# Shaping an antibody Fv against Staphostatin B

How does an antibody grip a surface where an exposed loop, rich in small polar residues, runs beside strands bearing both acidic and basic side chains? It must pay for the water it displaces with hydrogen bonds, matched charges and close packing. That is the problem posed by this site on Staphostatin B, a bacterial protease inhibitor.

Target sequence: MYQLHFIHINDDALTLTKSKQDTIHLFIGNWINPSAQKSISIRTGVDTNHNQYQILQIDTEHQRIKLTSEEDPQLMYILDYEDTNHIFIQTSVKNSYGTSRPIRYEKF

Starting Fv: VH: EVQLQQSGAELARPGASVKLSCKASGYTFTKYGIQWVKQRPGQGLEWIGAIFPKDGETRYIQNFKGKATLTADKSSSTAYMQLSSLASEDSAVYYCAREDFLSSGSITDYWGQGTSVTVSS VL: DIVMTQSPASLSMAIGEKVTIRCITSTDVGKDVNWYQQKPGEPPKLLISETTKLQPGVPSRFSSSGYGTDFVFTIENMLSEDVADYYCLQDLYYPYTFGGGTKLEIK

Co-folded model of the target and the binder:
Amino acid sequence: MYQLHFIHINDDALTLTKSKQDTIHLFIGNWINPSAQKSISIRTGVDTNHNQYQILQIDTEHQRIKLTSEEDPQLMYILDYEDTNHIFIQTSVKNSYGTSRPIRYEKF
Amino acid sequence: EVQLQQSGAELARPGASVKLSCKASGYTFTKYGIQWVKQRPGQGLEWIGAIFPKDGETRYIQNFKGKATLTADKSSSTAYMQLSSLASEDSAVYYCAREDFLSSGSITDYWGQGTSVTVSS
Amino acid sequence: DIVMTQSPASLSMAIGEKVTIRCITSTDVGKDVNWYQQKPGEPPKLLISETTKLQPGVPSRFSSSGYGTDFVFTIENMLSEDVADYYCLQDLYYPYTFGGGTKLEIK
């Protein structure tokens, strides 16, 4: 059984260029890592269940975004695009041990 | 076949700098990380740091910040480590190794042959 | 940084005996512990990844178990070719960290 996690990206507070919007859209969808038995749903919009994430950075050149949790501001995710079926996710907790290695997720 | 070919042995004086190379072949250089590991004679393995050739991002263990500088050249598929302000404790074998993000996160068994650095007064 | 406490530092075993090496991590690393074997003059060789994944060509007498902070590596029926140094590594968080190593010798 997979652990399901939701990431709702709050993009309402930002005026985004088309290229930045396109970069965010690379990550929208449902993603799994079978080895870790984890799944992640990435969406835009507001979630009443405290799964909101603020955008810290959009790197259109490297197809990367950095997010911080609104519920836990010390928690950061780094999302890297590989291709239409694969992304990498790194987790970082501020003032703790370092950033995780890139962990690969596949689209389902 | 995946290969990591390291540069030859270095002999240096205290206070000098050396630049070691690690040339990758047999795979897409920008899709994998390159790690560096130190081993002094008769001692254990010490992780130094990693570089991601795609964007040049680096990670270092604290003891090697300011000592080691990792770079990569995408056009030649070569990673470099510069060691500065050499001292006797820097005399060691230095390995490069490929970090495979496409499998379950393990370090693969693709290591360079090692480069010996000797610092002598 | 995550500290990997590996024990024992050295071990002398007779052929056919069971070898046990432990690694304790300073924080939860899930199943992200790897085991390496190193013989003199050679680079390290990966034996086991993700605590239990035996690498291709590695004999089944090698095994490992654990989760979180407490990990055990085992060689059943030690052979002379198993004389080497052994290292655990956590690879969940940067910087990666090795255990101090275990020198395995024939008694």
């Amino acid at each position: 059984m997979y652990q399901l996690h939701f990431i709702h990206i709050n993009d309402d507070a930002l005026t985004l260029t088309k290229s930045k919007q396109d970069t965010i859209h690379l990550f929208i969808g449902n993603w799994i890592n079978p080895s870790a038995q984890k799944s992640i749903s990435i969406r835009t919009g507001v979630d009443t269940n405290h799964n909101q994430y603020q955008i810290l950075q959009i790197d259109t050149e490297h197809q990367r975004i950095k997010l911080t949790s609104e519920e836990d501001p010390q928690l950061m995710y780094i999302l890297d695009y590989e291709d239409t079926n694969h992304i990498f996710i790194q987790t970082s907790v501020k003032n703790s041990y370092g950033t995780s290695r890139p962990i690969r997720y596949e689209k389902f | 076949e995946v290969q990591l070919q390291q540069s030859g042995a270095e002999l240096a004086r205290p206070g000098a700098s050396v630049k070691l190379s690690c040339k990758a072949s047999g795979y897409t250089f920008t899709k994998y990380g390159i790690q560096w590991v130190k081993q002094r004679p008769g001692q254990g393995l010490e992780w130094i740091g990693a570089i991601f050739p795609k964007d040049g991002e680096t990670r270092y263990i604290q003891n090697f910040k300011g000592k080691a500088t990792l770079t990569a050249d995408k056009s030649s598929s070569t990673a470099y480590m510069q060691l500065s302000s050499l001292a006797s404790e820097d005399s060691a074998v230095y390995y490069c190794a490929r970090e495979d993000f496409l499998s379950s996160g393990s370090i693969t068994d693709y290591w360079g042959q090692g480069t010996s650095v000797t610092v002598s007064s | 940084d995550i500290v990997m406490t590996q024990s024992p530092a050295s071990l002398s075993m007779a052929i056919g005996e069971k070898v046990t090496i432990r690694c304790i991590t300073s924080t939860d690393v899930g199943k992200d512990v790897n085991w390496y074997q190193q013989k003199p003059g050679e680079p390290p060789k990966l034996l086991i990844s993700e605590t239990t994944k035996l690498q291709p060509g590695v004999p089944s007498r090698f095994s490992s178990s654990g989760y979180g902070t407490d990990f055990v590596f085992t060689i059943e029926n030690m052979l002379s070719e198993d004389v080497a140094d052994y290292y655990c590594l956590q690879d969940l968080y940067y910087p990666y960290t090795f255990g101090g190593g275990t020198k395995l010798e024939i008694k």

All structures here are computed, and every change in binding is a prediction rather than a measurement. Binder residues carry H: or L: for the heavy or light chain, and target residues have no prefix. Numbering is sequential along each chain. Each mutant is built on the running best, initially the starting Fv, and compared with it.

## H:K54->R

What does arginine do at this CDR-H2 position? Predicted binding stays about the same, so lysine is kept. H:K54 only grazes H62 and Y81, whereas arginine rests against H62, hydrogen-bonds to its backbone and forms a salt bridge with D80. It also approaches the positive R64, which may cancel those gains.

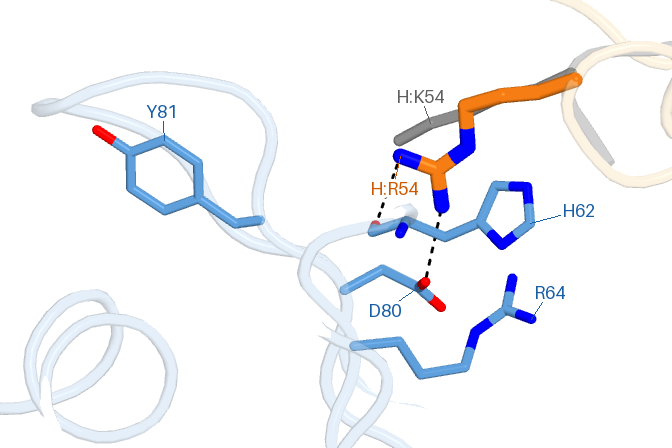
H:K54->R near H62, R64, D80 and Y81, with the old side chain gray, the new one orange and the target's residues blue. Here and below, any dashes link polar atoms that lie close in one sampled model; the description keeps to bonds found in a majority of the models.

## L:T27->Y + L:L92->H

How do rings fare in CDR-L1 and CDR-L3? The mutant underperforms in silico and is dropped. L:Y27 lies against Y97 as threonine did, and L:H92 keeps the backbone hydrogen bond with R101. Elsewhere, H:K54 gains a hydrogen bond to the Y81 backbone and L:Y94 reaches P102, so the contacts do not explain the decline.

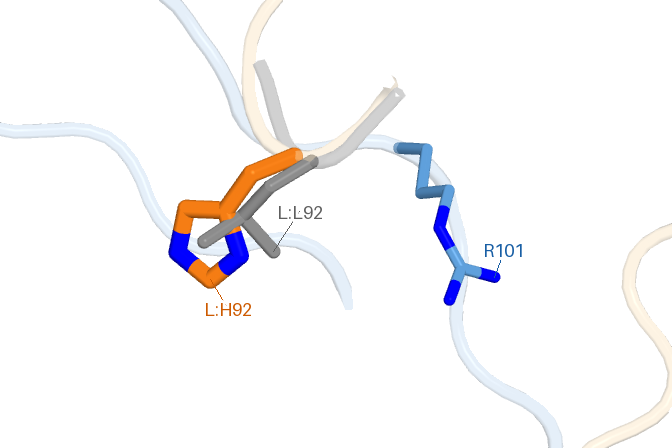
L:L92->H beside R101.

## H:K54->L + L:Y93->L

Can leucine serve at both positions? The pair is predicted to weaken binding greatly, and the complex can no longer be modelled reliably. H:K54 made only glancing contact, while the L:Y93 ring in CDR-L3 covered Y97 and S100. Losing that flat surface is a plausible cause, though the two mutations cannot be separated.

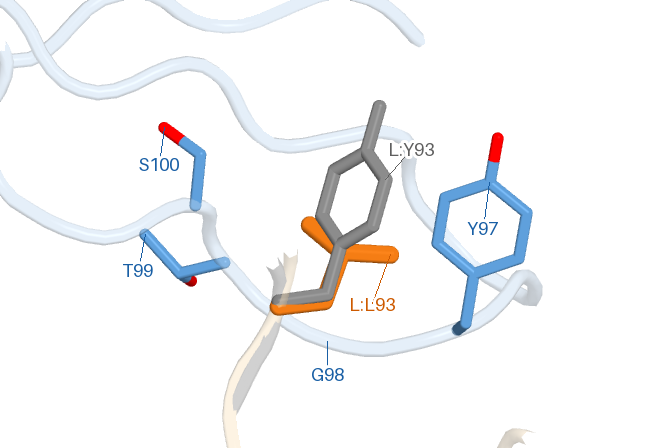
L:Y93->L, laid onto the earlier design's pose, with Y97, G98, T99 and S100.

## L:D91->T + L:L92->F

What if these CDR-L3 neighbours change together? The mutant underperforms badly in silico, with no dependable binding geometry. Both original residues hydrogen-bond to R101 through their backbones. Such bonds need no particular side chain, but they do need a precise loop shape, which these replacements may disturb.

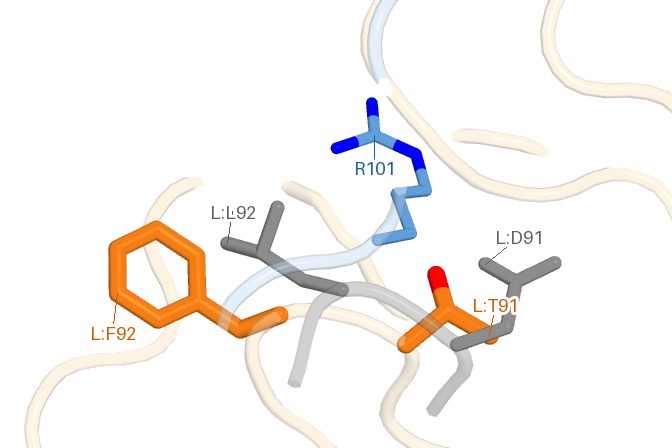
L:D91->T and L:L92->F beside R101.

## H:G105->D + L:Y94->T

What follows from an acid in CDR-H3 and a smaller residue in CDR-L3? Predicted binding weakens sharply, and the Fv's placement becomes uncertain. H:G105 just brushed R101, while L:Y94 made a backbone hydrogen bond with T99 and lay over S100 and R101. Threonine probably cannot supply that cover, and aspartate may strain a loop suited to glycine.

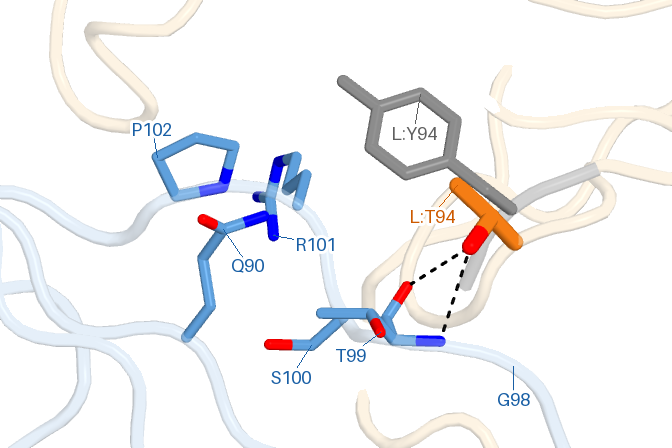
L:Y94->T among Q90, G98, T99, S100, R101 and P102.

## L:D32->G + L:Y93->V

Does the light chain tolerate smaller side chains here? The mutant falls far below the running best in silico and yields no trustworthy complex. Glycine removes the salt bridge from L:D32 in CDR-L1 to R101, and valine lacks the ring that met Y97 and S100. Either loss could be responsible.

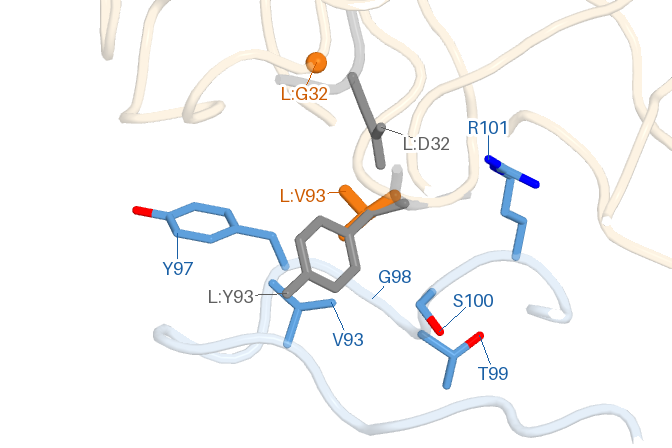
L:D32->G and L:Y93->V with the target's V93, Y97, G98, T99, S100 and R101.

## H:E99->R

What does a charge reversal in CDR-H3 do? It is predicted to weaken binding greatly. H:E99 hardly touches R101, and arginine finds no lasting target contact. New contacts from H:K54 to H62 and from H:F101 to R101 do not compensate. Charge acts at a distance, so the glutamate probably helps accommodate R101, which another arginine would repel.

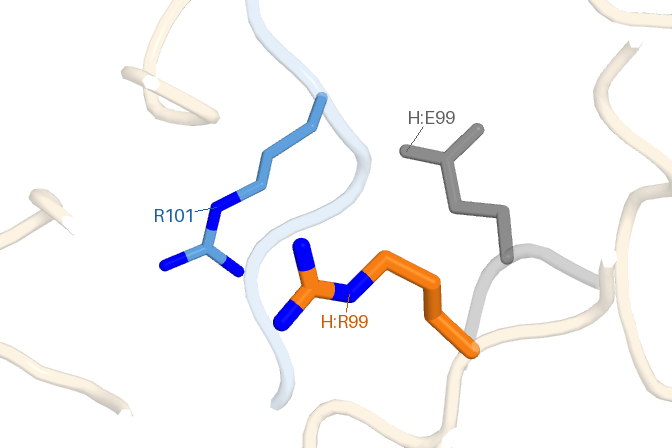
H:E99->R near R101.

## L:D32->W + L:Y93->T

How does a large ring at L:32 fare with a small polar residue at L:93? The pair underperforms severely in silico, leaving the docking unresolved. The R101 salt bridge and the tyrosine's cover of Y97 and S100 are again removed together. Tryptophan can stack with arginine, but it does not rescue this combination.

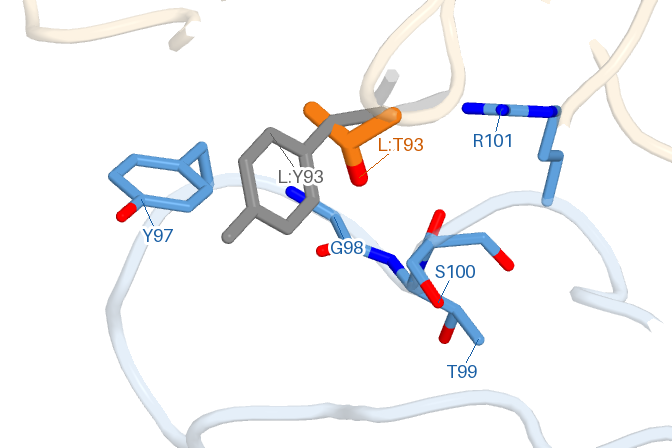
L:Y93->T, laid onto the earlier design's pose, with Y97, G98, T99, S100 and R101.

## L:Y93->W

What does tryptophan do at L:93? It is predicted to strengthen binding, and this mutant becomes the running best. Tyrosine met Y97 and S100, while the broader indole also reaches T91, G98 and T99. A wide, flat ring seems suited to a loop whose small residues leave its backbone accessible. That fits the poor showing of the mutants carrying leucine, valine or threonine here, although each had a second mutation.

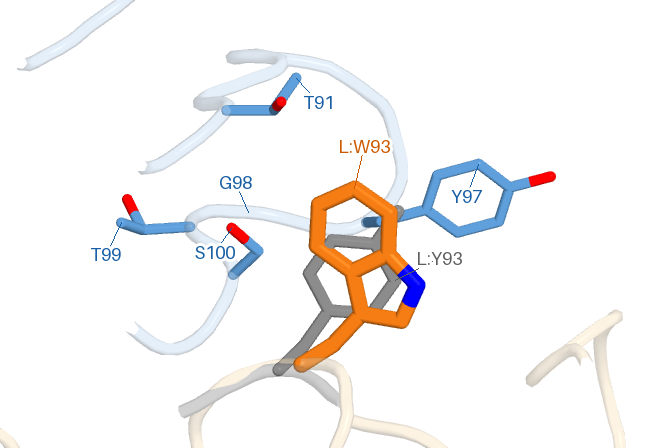
L:Y93->W against T91, Y97, G98, T99 and S100.

## H:L102->F + L:Y94->W

What happens when these CDR3 residues grow? A large weakening of binding is predicted, with no credible arrangement of the complex. In the running best, H:L102 makes a backbone hydrogen bond to R104, and L:Y94 bonds to the T99 backbone while covering S100 and R101. Extra bulk at either position may push these partners apart.

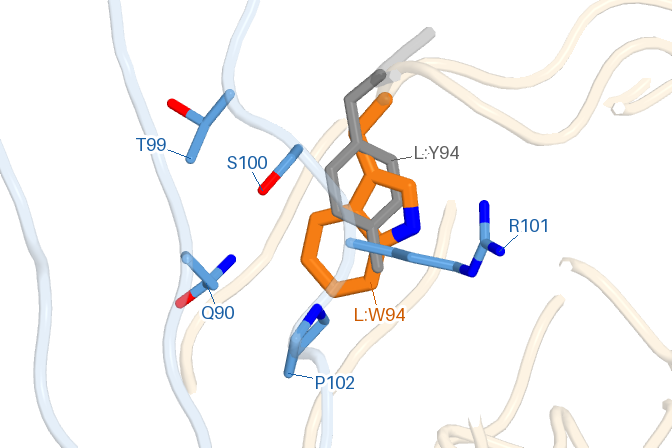
L:Y94->W among Q90, T99, S100, R101 and P102.

## H:D55->G + L:T27->N

How much do these CDR-H2 and CDR-L1 side chains matter? The mutant performs about equally in silico, and the running best stands. Glycine gives up the H:D55 salt bridge to R64 and most of the contact with H62, while asparagine still meets Y97. The bridge seems dispensable, unless the second mutation masks its loss.

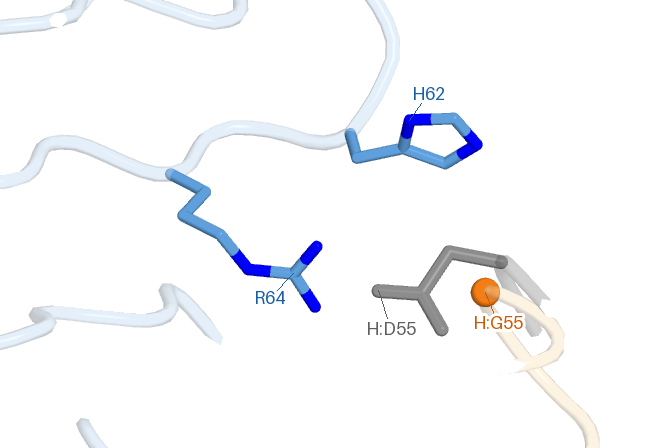
H:D55->G near H62 and R64.

## L:K31->N + L:W93->Y

What comes of asparagine in CDR-L1 with tyrosine back at L:93? The mutant underperforms in silico and is set aside. L:N31 loses lysine's hydrogen bond to the S35 backbone, and L:Y93 gives up T91, G98 and T99, although H:L102 gains packing against R104. Tyrosine has already trailed tryptophan on its own, so the cost of L:K31->N is unclear.

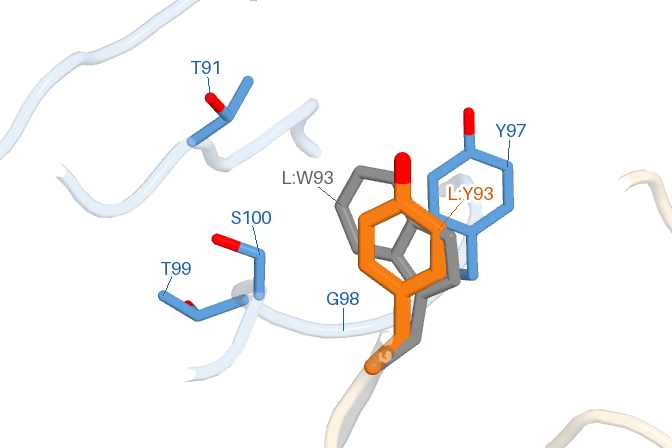
L:W93->Y with T91, Y97, G98, T99 and S100.

## H:R59->H

Does histidine suit this CDR-H2 position? Predicted binding is essentially unchanged, and the mutation is not kept. Arginine only skims Q90 and T99, while histidine settles against T99. That added contact is apparently not enough to matter.

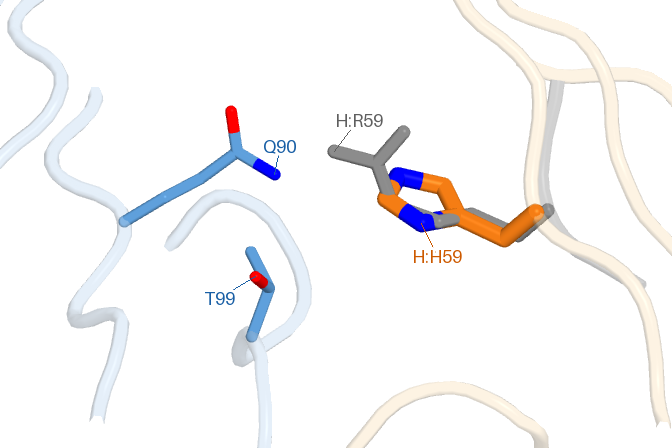
H:R59->H near Q90 and T99.

## H:R59->Y + L:L92->I

How do tyrosine at H:59 and isoleucine at L:92 fare? The pair outperforms in silico and becomes the running best. H:Y59 meets T99, as histidine did, and also hydrogen-bonds to Q90, probably thanks to its longer reach. L:I92 keeps the backbone bond with R101 and adds packing against it. Either mutation may supply the gain, which comes despite H:D55 now lying near the like-charged D80.

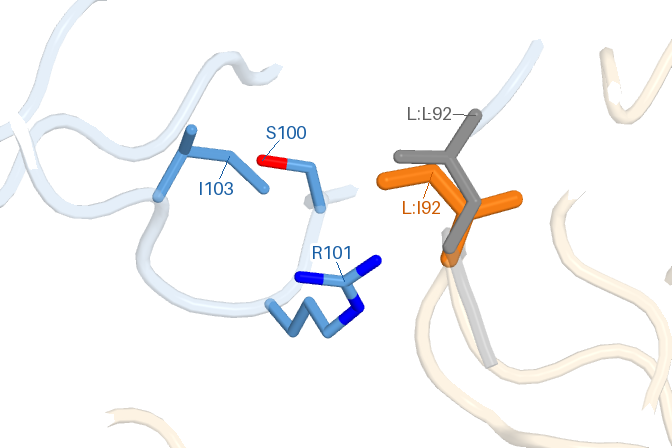
L:L92->I with S100, R101 and I103.

## H:G105->E + L:Y96->D

What do added acids do in the CDR3 loops? They are predicted to weaken binding markedly. H:105 has no persistent target contact as either glycine or glutamate, and aspartate at L:96 loses the tyrosine's packing against R101 without forming a salt bridge. Negative charge alone evidently does not secure R101, though either mutation could be at fault.

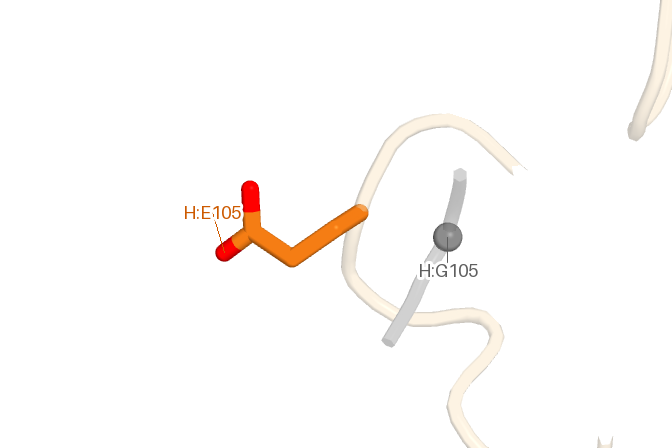
H:G105->E, with the old binder laid onto the new pose and no target residue close enough to be drawn.

## H:D55->A + H:F101->I

What about aliphatic residues at these heavy-chain positions? Together they are predicted to strengthen binding, and both are kept. H:A55 still touches H62 and sheds the charge near D80, while H:E57 takes over the salt bridge to R64. In CDR-H3, H:I101 meets both F88 and P102, where phenylalanine in the running best met only P102. L:K31 also gains a hydrogen bond to S35, and L:Y94 reaches P102. Less repulsion and a snugger hydrophobic fit may both contribute.

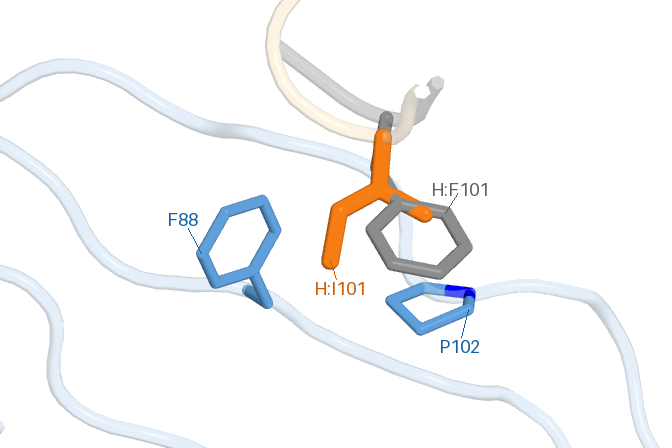
H:F101->I against F88 and P102.

## The resulting design

Which design is best overall? The last mutant, carrying H:D55->A + H:R59->Y + H:F101->I + L:L92->I + L:Y93->W, far outperforms the starting Fv in silico, and its interface is modelled with confidence.

Final Fv: VH: EVQLQQSGAELARPGASVKLSCKASGYTFTKYGIQWVKQRPGQGLEWIGAIFPKAGETYYIQNFKGKATLTADKSSSTAYMQLSSLASEDSAVYYCAREDILSSGSITDYWGQGTSVTVSS VL: DIVMTQSPASLSMAIGEKVTIRCITSTDVGKDVNWYQQKPGEPPKLLISETTKLQPGVPSRFSSSGYGTDFVFTIENMLSEDVADYYCLQDIWYPYTFGGGTKLEIK

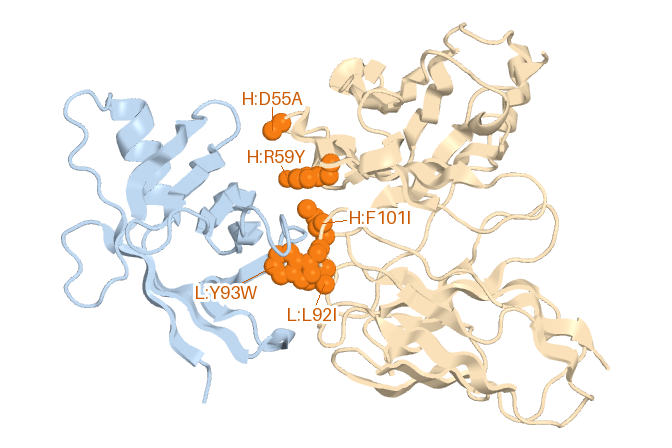
The whole final complex, with the target pale blue, the binder pale orange and side chains that differ from the start as orange spheres.

## What does this target want from a binder?

The predictions favor a light chain that wraps the loop from Y97 to P102. The clearest preference is for a broad tryptophan ring at L:93. R101 is held by an acid at L:32, backbone hydrogen bonds from L:91 and L:92, and packing from L:I92, L:Y94 and L:Y96. L:Y94 also bonds to the T99 backbone, and L:K31 reaches S35.

On the heavy chain, the predictions favor keeping the acid at H:99 near R101. Paired mutations support a tyrosine at H:59 for Q90, a branched hydrophobic residue at H:101 for F88 and P102, and a small neutral residue at H:55. H:K54 pairs with D80, H:E57 pairs with R64, and H:L102 bonds through its backbone to R104.

The predictions most clearly disfavor a positive charge at H:99. They also caution against shrinking L:93, replacing L:D32, L:D91, L:Y94 or L:Y96, putting rings at L:92 or H:102, and adding acids at H:105, although those warnings all come from double mutants.